# Replacements in a minibinder against ribonuclease VapC

The target was ribonuclease VapC from Pseudomonadota.

Target sequence: MGNEPVIVLDTHALVWWLTGGSALSHAAKQAIAEAAQEAPVVVSAISILEIVTAVRRGRLQFARLVERWLADAHLLPELCFAPVSAEIAQLAGSLGQELHGDPADRIIAATAIILGCSLVTADEKLRTCRALTTVW

Starting binder sequence: DEEEEDEKKLEKIIDKVFEERKIGEAGRKFMFKLIKRVFKASDEQAKRFVELAREILRKRLGIKEAQ

Predicted complex (target, then binder):
């Protein structure tokens, strides 16, 4: 398997995908299923920070320790956690004019742009960003 | 039966990868090596066990298949 990645998931989409949540739209489910057949689905490493933080704050709960849940996710061949490179961080900083919010959103967006991927996201700020192709 | 024992062995292998702090591709390569050792498997036989491990991982994560 040497195919280039096709999609990036934001943090909510990843959690919904992996926990079977009904919050994924029909289009998001289909896009993930199709992309996973061709190449790994990409998630930014910043989503790991978001997930661990959400668990620590009590806003997200798993049946197992979050470390075990993440370890299992790391073993899935259809899932790739992309590091936050200097190039991605620099672009994320530059996106601040269009994306005013959370640095994690800018890093996820920059990851999708740098990799040439569509971004699976329900977030309206990201869906209206001119630099992104989004699926929901 | 034999399939239940295979699944138990694979669960232990997955846990060992966690204990060794292997992640991503390094973790998958380590898991493949352990599968070959534990099941005394050729590369070809080990591929079948890798697929079973993938199904165990998906179940542990809570993934529901859109079938």
């Amino acid at each position: 398997m040497g195919n280039e990645p096709v999609i990036v998931l934001d943090t909510h989409a990843l959690v919904w995908w992996l926990t079977g949540g009904s919050a994924l739209s029909h289009a998001a489910k289909q896009a993930i299923a199709e992309a996973a057949q061709e190449a790994p689905v990409v998630v930014s490493a910043i989503s790991i920070l978001e997930i661990v933080t959400a668990v620590r704050r009590g806003r997200l709960q798993f049946a197992r320790l979050v470390e075990r849940w993440l370890a299992d996710a790391h073993l899935l061949p259809e899932l790739c956690f992309a590091p936050v490179s200097a190039e991605i961080a620099q672009l994320a900083g530059s996106l601040g004019q269009e994306l005013h919010g959370d640095p994690a959103d800018r890093i996820i967006a920059a990851t999708a742009i740098i990799l040439g991927c569509s971004l699976v996201t329900a977030d309206e700020k990201l869906r209206t960003c001119r630099a992104l192709t989004t699926v929901w | 039966d034999e399939e239940e024992e295979d699944e138990k062995k694979l669960e232990k292998i997955i846990d060992k990868v966690f204990e060794e702090r292997k992640i991503g591709e390094a973790g998958r390569k380590f898991m493949f090596k352990l599968i070959k050792r534990v099941f005394k498997a050729s590369d070809e036989q080990a591929k079948r066990f890798v697929e079973l491990a993938r199904e165990i991982l998906r179940k542990r994560l809570g993934i529901k298949e859109a079938q």

All structures and binding effects described here were predicted by computation, and none was measured in a laboratory.

## Round 1: D15W+R28M

In the starting binder, Asp15 formed a salt bridge with target Arg68, while Arg28 hydrogen-bonded to the target's His74 backbone and lay against Leu75 and Pro77. With D15W+R28M, predicted binding deteriorated sharply versus the starting design, which remained the running best. The variant had no reliable placement. Removing both polar anchors may have been responsible.

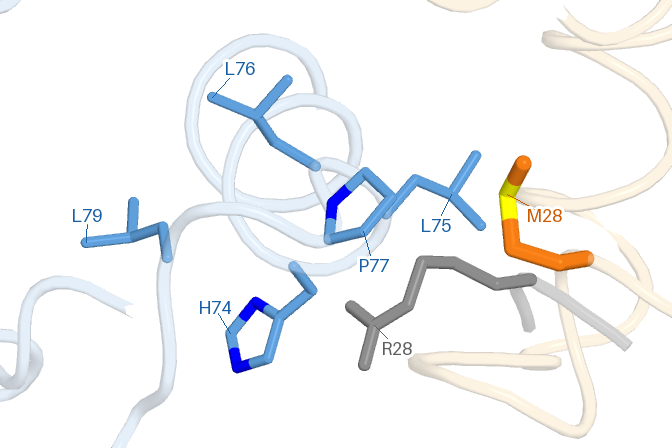
R28M, with the old side chain in gray, the new one in orange, and target His74, Leu75, Leu76, Pro77 and Leu79 in blue. Throughout, dashed lines are the polar contacts of just the one model drawn; the discussion ignores those that don't recur across predictions.

## Round 2: Q45E+R58Y

Binder Gln45 had no consistent target contact, and Arg58 formed a salt bridge with target Glu78. Once Q45E+R58Y was introduced, binding was expected to increase, and both replacements entered the running best.

Glu45 also lacked a regular partner, but Tyr58 hydrogen-bonded to target Glu78 and rested on Leu76. Binder Gly24 gained a backbone-to-backbone hydrogen bond with target His74, and binder Leu57 reached target Leu76. Tyrosine plausibly suited this spot by offering a ring to the leucine and a hydroxyl to the acid, although it was not tested alone.

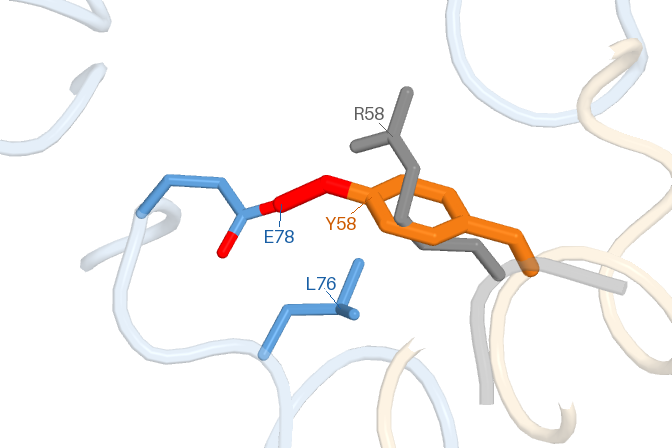
R58Y beside target Leu76 and Glu78.

## Round 3: K29A

Lys29, in the binder's second helix, made no lasting contact with the target. Carrying K29A, the binder formed a modelled interaction that roughly matched that of the running best, and the replacement was not kept. Ala29 was equally uninvolved, which probably explained the neutral result.

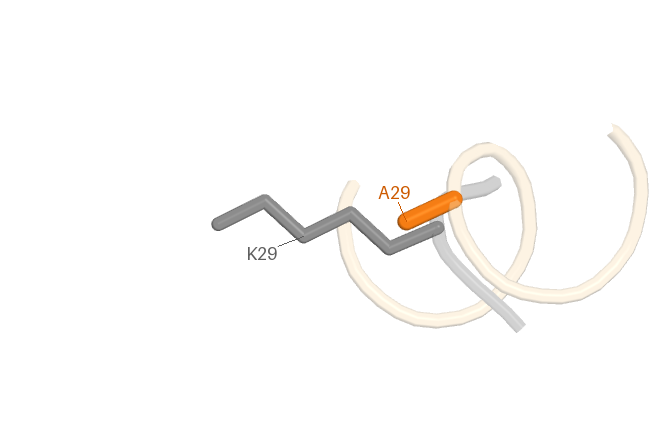
K29A, with no target residue near enough to draw.

## Round 4: G27N+R28Y

Binder Gly27 grazed target Leu75. Its neighbour Arg28 hydrogen-bonded to the target backbone at His74 and Leu76 and lay against Leu75 and Pro77. With G27N+R28Y, predicted binding deteriorated greatly versus the running best. No dependable complex emerged. Tyrosine probably could not reproduce arginine's hydrogen bonds, and asparagine may have added crowding.

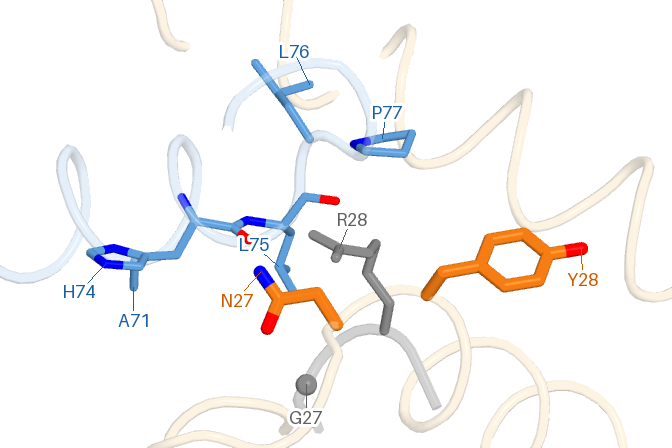
G27N+R28Y laid onto the earlier design's pose, with target Ala71, His74, Leu75, Leu76 and Pro77.

## Round 5: L61I+G62Y

Leu61, in the binder's third helix, touched target Trp69, Asp72, Ala73 and Leu76, and its backbone hydrogen-bonded to Trp69. Binder loop residue Gly62 skimmed target Leu18, Thr19 and Gly20. For L61I+G62Y, binding was expected to decrease relative to the running best.

Ile61 kept its neighbours and added target Leu18 but lost the hydrogen bond, while Tyr62 leaned on target Thr19 and Gly20. Isoleucine's branch near the backbone may have shifted the helix end, at a cost the added packing did not repay.

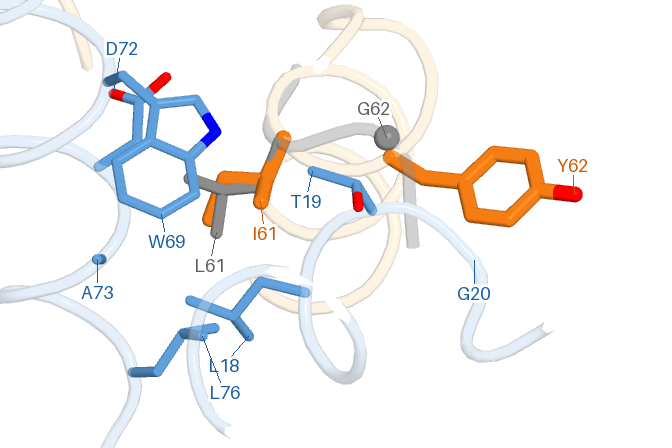
L61I+G62Y among target Leu18, Thr19, Gly20, Trp69, Asp72, Ala73 and Leu76.

## Round 6: M31L+L61R

Binder Met31, in the second helix, brushed target Leu75, and binder Leu61 sat among target Trp69, Asp72, Ala73 and Leu76. Carrying M31L+L61R, the binder formed a far weaker predicted interaction than the running best. Its position on the target was uncertain. A charge in this largely nonpolar patch seemed the likelier problem, even with target Asp72 nearby.

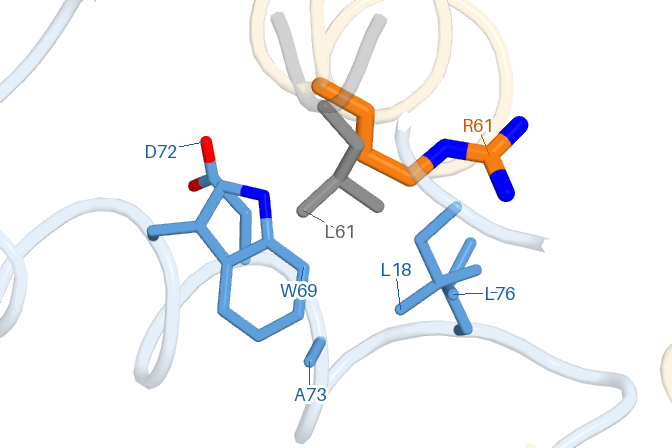
L61R with target Leu18, Trp69, Asp72, Ala73 and Leu76.

## Round 7: R28W+L57V

Binder Arg28 held the target backbone at His74 and Leu76, while Leu57, in the binder's third helix, covered target Asp72, Leu75 and Leu76. With R28W+L57V, computed binding fell far below the running best.

Trp28 engaged only target Leu75, through packing and a hydrogen bond to its backbone, and Val57 reached only target Asp72. Binder Phe18 also lost target Arg68, and binder Arg54 lost target Pro77. Valine appeared too short for the leucine pair, and tryptophan unable to bridge the backbone as arginine had.

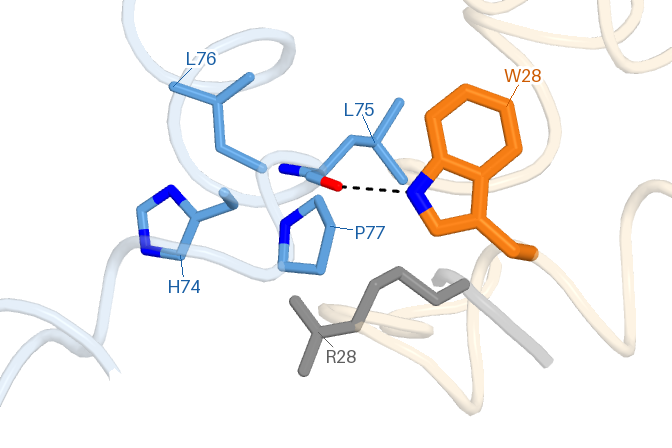
R28W beside target His74, Leu75, Leu76 and Pro77.

## Round 8: R28V

This round changed only binder Arg28, which spanned target His74 through Pro77. Once R28V was introduced, binding was expected to decrease relative to the running best. Val28 touched only target Leu75, and binder Gly24 lost its hydrogen bond to target His74. Arginine's reach and hydrogen-bond donors therefore seemed to secure both this target segment and the adjacent binder loop.

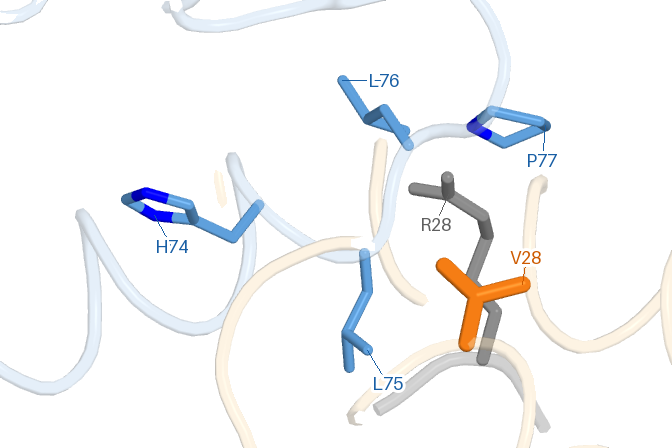
R28V beside target His74, Leu75, Leu76 and Pro77.

## Round 9: G24Q+L61P

The backbones of binder Gly24 and Leu61 hydrogen-bonded to target His74 and Trp69, respectively. Carrying G24Q+L61P, the binder formed a much weaker modelled interaction than the running best. No convincing arrangement was found. Proline tends to disrupt helices, and glutamine may have resisted a loop shape open to glycine, so either could have contributed.

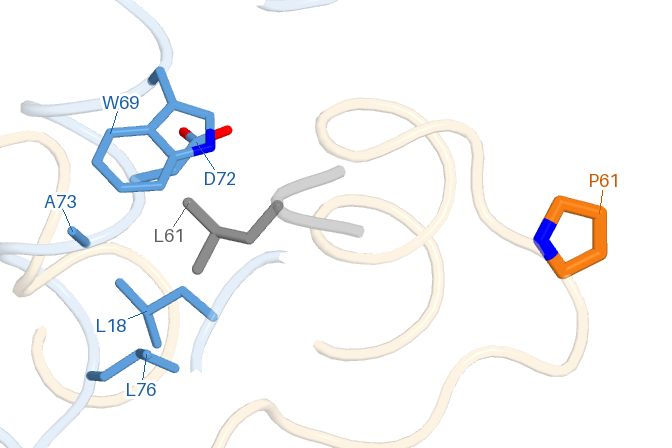
L61P laid onto the earlier design's pose, with target Leu18, Trp69, Asp72, Ala73 and Leu76.

## Round 10: V17L+L61V

Val17, in the binder's first helix, rested on target Leu75, and binder Leu61 contacted target Trp69, Asp72, Ala73 and Leu76. With V17L+L61V, predicted binding deteriorated versus the running best.

Leu17 retained its partner. Val61 kept the backbone hydrogen bond but no longer packed against target Trp69 or Leu76, and binder Arg28 lost its bond to target Leu76. New contacts from binder Ile23 to target Ala71 and binder Lys64 to target Gly20 apparently did not compensate.

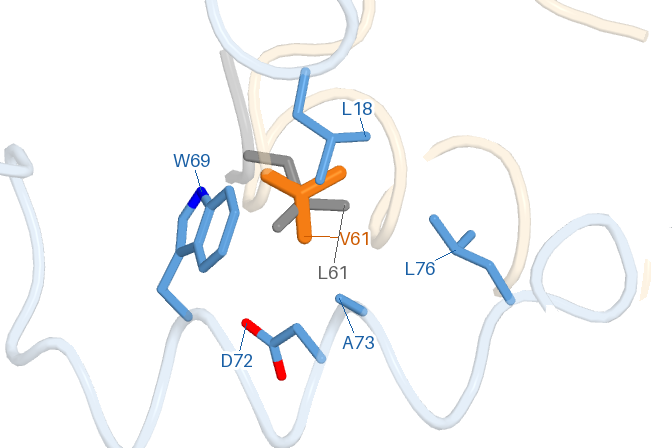
L61V with target Leu18, Trp69, Asp72, Ala73 and Leu76.

## Round 11: G24Q+L57N

Binder Gly24 bonded to the target's His74 backbone, and binder Leu57 covered target Asp72, Leu75 and Leu76. For G24Q+L57N, binding was expected to decrease steeply relative to the running best. The contacts could not be established. Polar asparagine was probably a poor partner for the leucines, though the loop replacement may also have mattered.

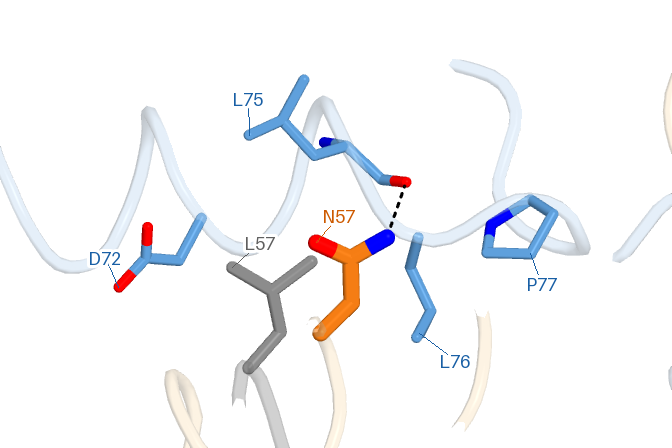
L57N near target Asp72, Leu75, Leu76 and Pro77.

## Round 12: G24Q+L61I

Binder Gly24 met the backbone of target His74, while binder Leu61 occupied the patch beside target Trp69. Carrying G24Q+L61I, the binder formed a far weaker predicted interaction than the running best. It lacked a trustworthy placement. Because L61I had allowed a defined complex in round 5, suspicion fell on Gln24, without proof.

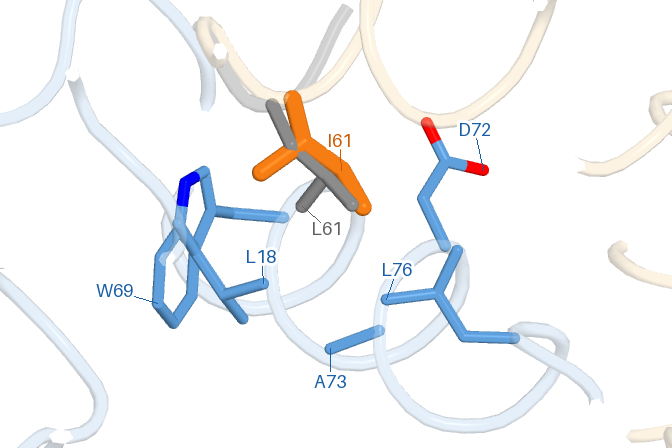
L61I with target Leu18, Trp69, Asp72, Ala73 and Leu76.

## Round 13: I14V+L57I

Binder Ile14 lightly touched target Asp72 and Leu75, which binder Leu57 contacted along with target Leu76. With I14V+L57I, computed binding deteriorated versus the running best. Both positions kept their partners, but binder Gly24 lost its hydrogen bond to target His74. Small changes in side-chain shape may have altered how the binder sat.

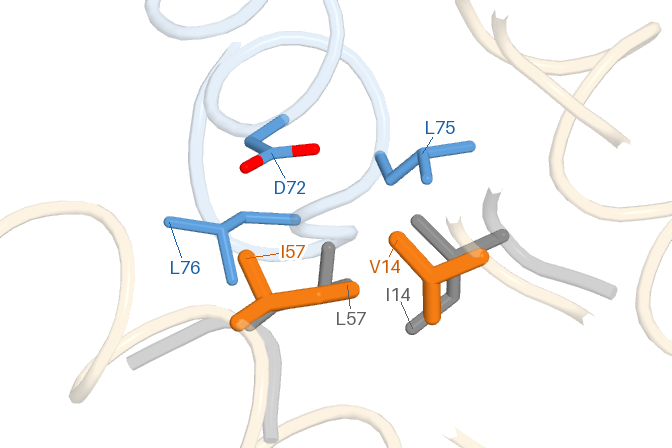
I14V+L57I near target Asp72, Leu75 and Leu76.

## Round 14: L57I+Y58R

Binder Leu57 lay across target Asp72, Leu75 and Leu76, and binder Tyr58 engaged target Leu76 and Glu78. Once L57I+Y58R was introduced, binding was expected to decrease relative to the running best. Ile57 kept the same neighbours. Arg58 restored the salt bridge with target Glu78 but gave up Leu76. This was consistent with a useful tyrosine ring, although Ile57 could also have explained the decline.

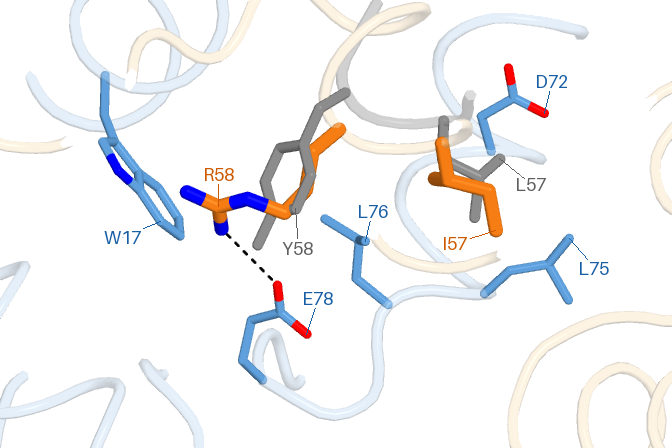
L57I+Y58R with target Trp17, Asp72, Leu75, Leu76 and Glu78.

## Round 15: I14S+L57W

Binder Ile14 sat at the fringe of target Asp72 and Leu75, where binder Leu57 made closer contact. Carrying I14S+L57W, the binder formed a much weaker modelled interaction than the running best. No clear binding mode appeared. Tryptophan may have overfilled the site, and serine may have loosened the binder's own helix packing.

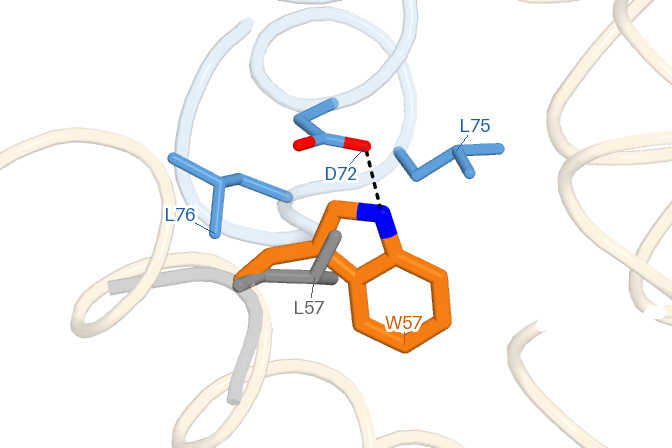
L57W near target Asp72, Leu75 and Leu76.

## Round 16: F18Q+G24A

Phe18, in the binder's first helix, lay over target Glu67, Arg68 and Ala71, and binder Gly24 bonded to target His74. With F18Q+G24A, predicted binding deteriorated severely versus the running best. The complex was too uncertain to interpret. Losing the ring's broad surface and restricting the loop were both plausible causes.

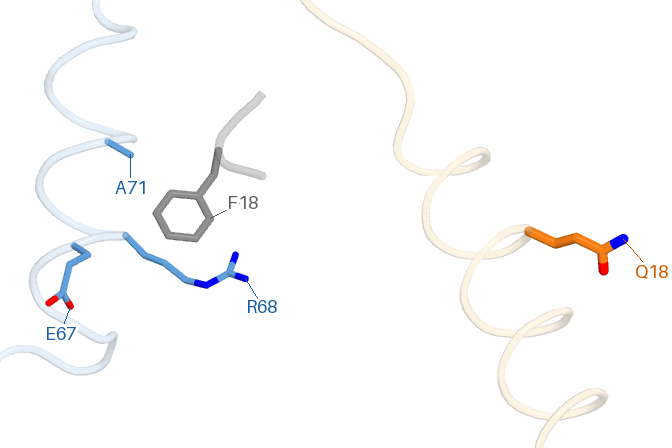
F18Q laid onto the earlier design's pose, with target Glu67, Arg68 and Ala71.

## Round 17: L57G

Binder Leu57, which contacted target Asp72, Leu75 and Leu76, was replaced alone. For L57G, binding was expected to drop far below the running best. The binder could not be placed with confidence. Glycine removed the nonpolar side chain and may also have destabilized the helix, suggesting that this position was central to the interface.

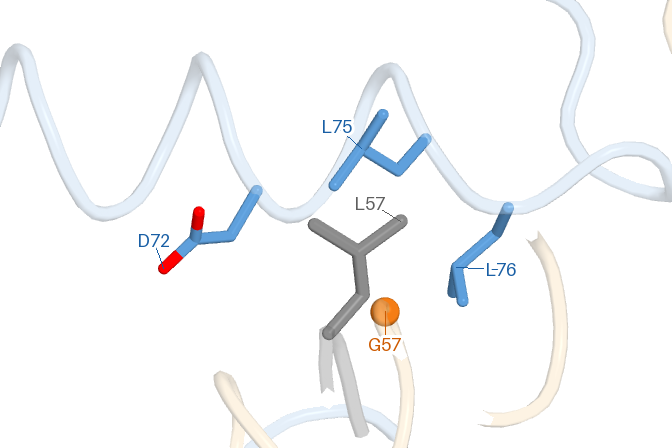
L57G near target Asp72, Leu75 and Leu76.

## Round 18: I63R

Ile63, in the binder's terminal loop, rested on target Leu18 and shared a backbone-to-backbone hydrogen bond with it. Carrying I63R, the binder formed a stronger predicted interaction than the running best and took its place.

Arg63 exchanged those contacts for a hydrogen bond to the backbone of target Trp17 and packing against target Thr19. A long, flexible side chain tipped with hydrogen-bond donors probably suited the end of this target helix, where backbone carbonyls tend to be available.

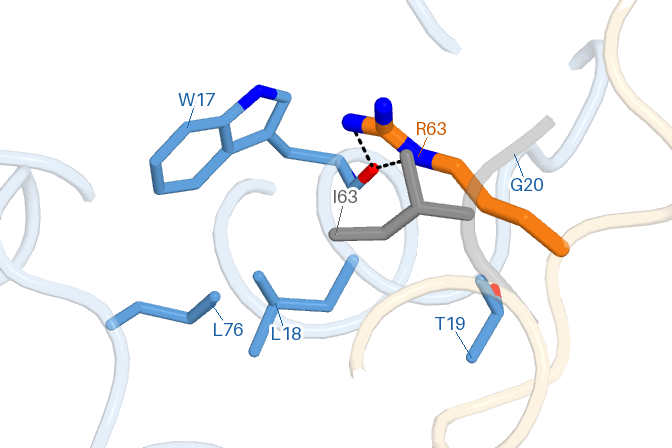
I63R with target Trp17, Leu18, Thr19, Gly20 and Leu76.

## Round 19: E11D+I23T

Glu11, in the binder's first helix, only just reached target Arg64, and binder loop residue Ile23 grazed target His74. With E11D+I23T, predicted binding improved over the running best, and both replacements were kept. Asp11 and Thr23 touched the same partners just as faintly, so the contacts did not explain the gain.

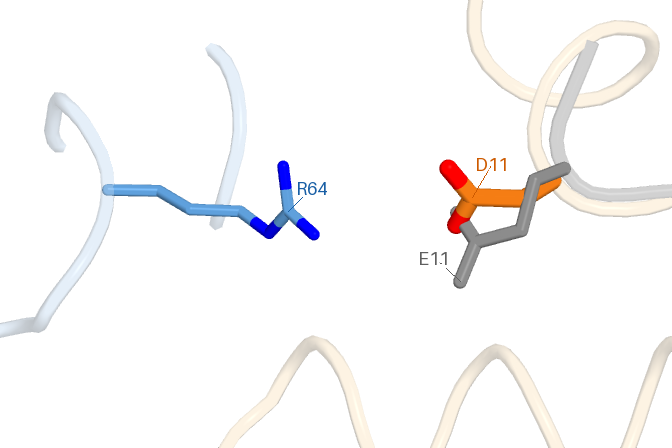
E11D near target Arg64.

## The design with E11D+I23T+Q45E+R58Y+I63R

The best design overall combined the replacements from rounds 2, 18 and 19. It was predicted to bind far better than the starting design, and its interface was modelled with confidence.

Final binder sequence: DEEEEDEKKLDKIIDKVFEERKTGEAGRKFMFKLIKRVFKASDEEAKRFVELAREILYKRLGRKEAQ

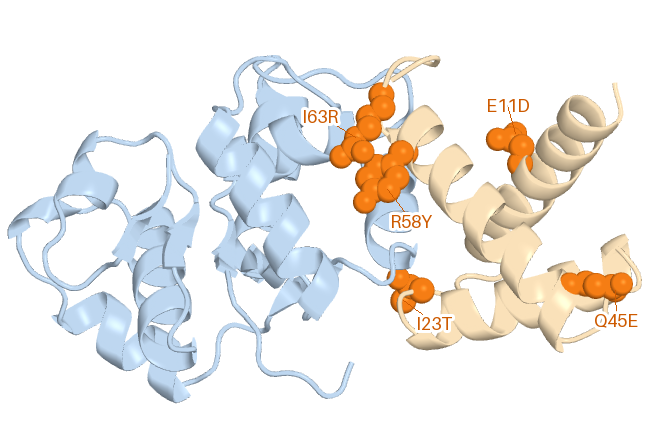
The whole final complex, with the target in pale blue, the binder in pale orange and the side chains that differ from the start as orange spheres.

## What VapC wanted from a binder

The predictions favored nonpolar cover over the target's Glu67 to Leu76 stretch. Leucine was preferred at binder positions 57 and 61, with Val17 against target Leu75 and Phe18 over target Glu67, Arg68 and Ala71.

Around that centre, they favored arginine at binder positions 28 and 63 to hydrogen-bond to the target backbone, a preference supported by single replacements. Paired replacements pointed less firmly to tyrosine at 58, serving both target Leu76 and Glu78, and glycine at 24, beside target His74. Binder Asp15, Arg54 and Arg60 retained salt bridges to target Arg68, Glu78 and Asp72, respectively, though their individual worth was untested.

The predictions argued against replacing binder Gly24, putting nonpolar or aromatic residues at 28, shrinking, enlarging or adding polarity at 57, and placing arginine or proline at 61. Much of this evidence came from pairs, but even variants with isoleucine or valine in place of either leucine were expected to bind less well.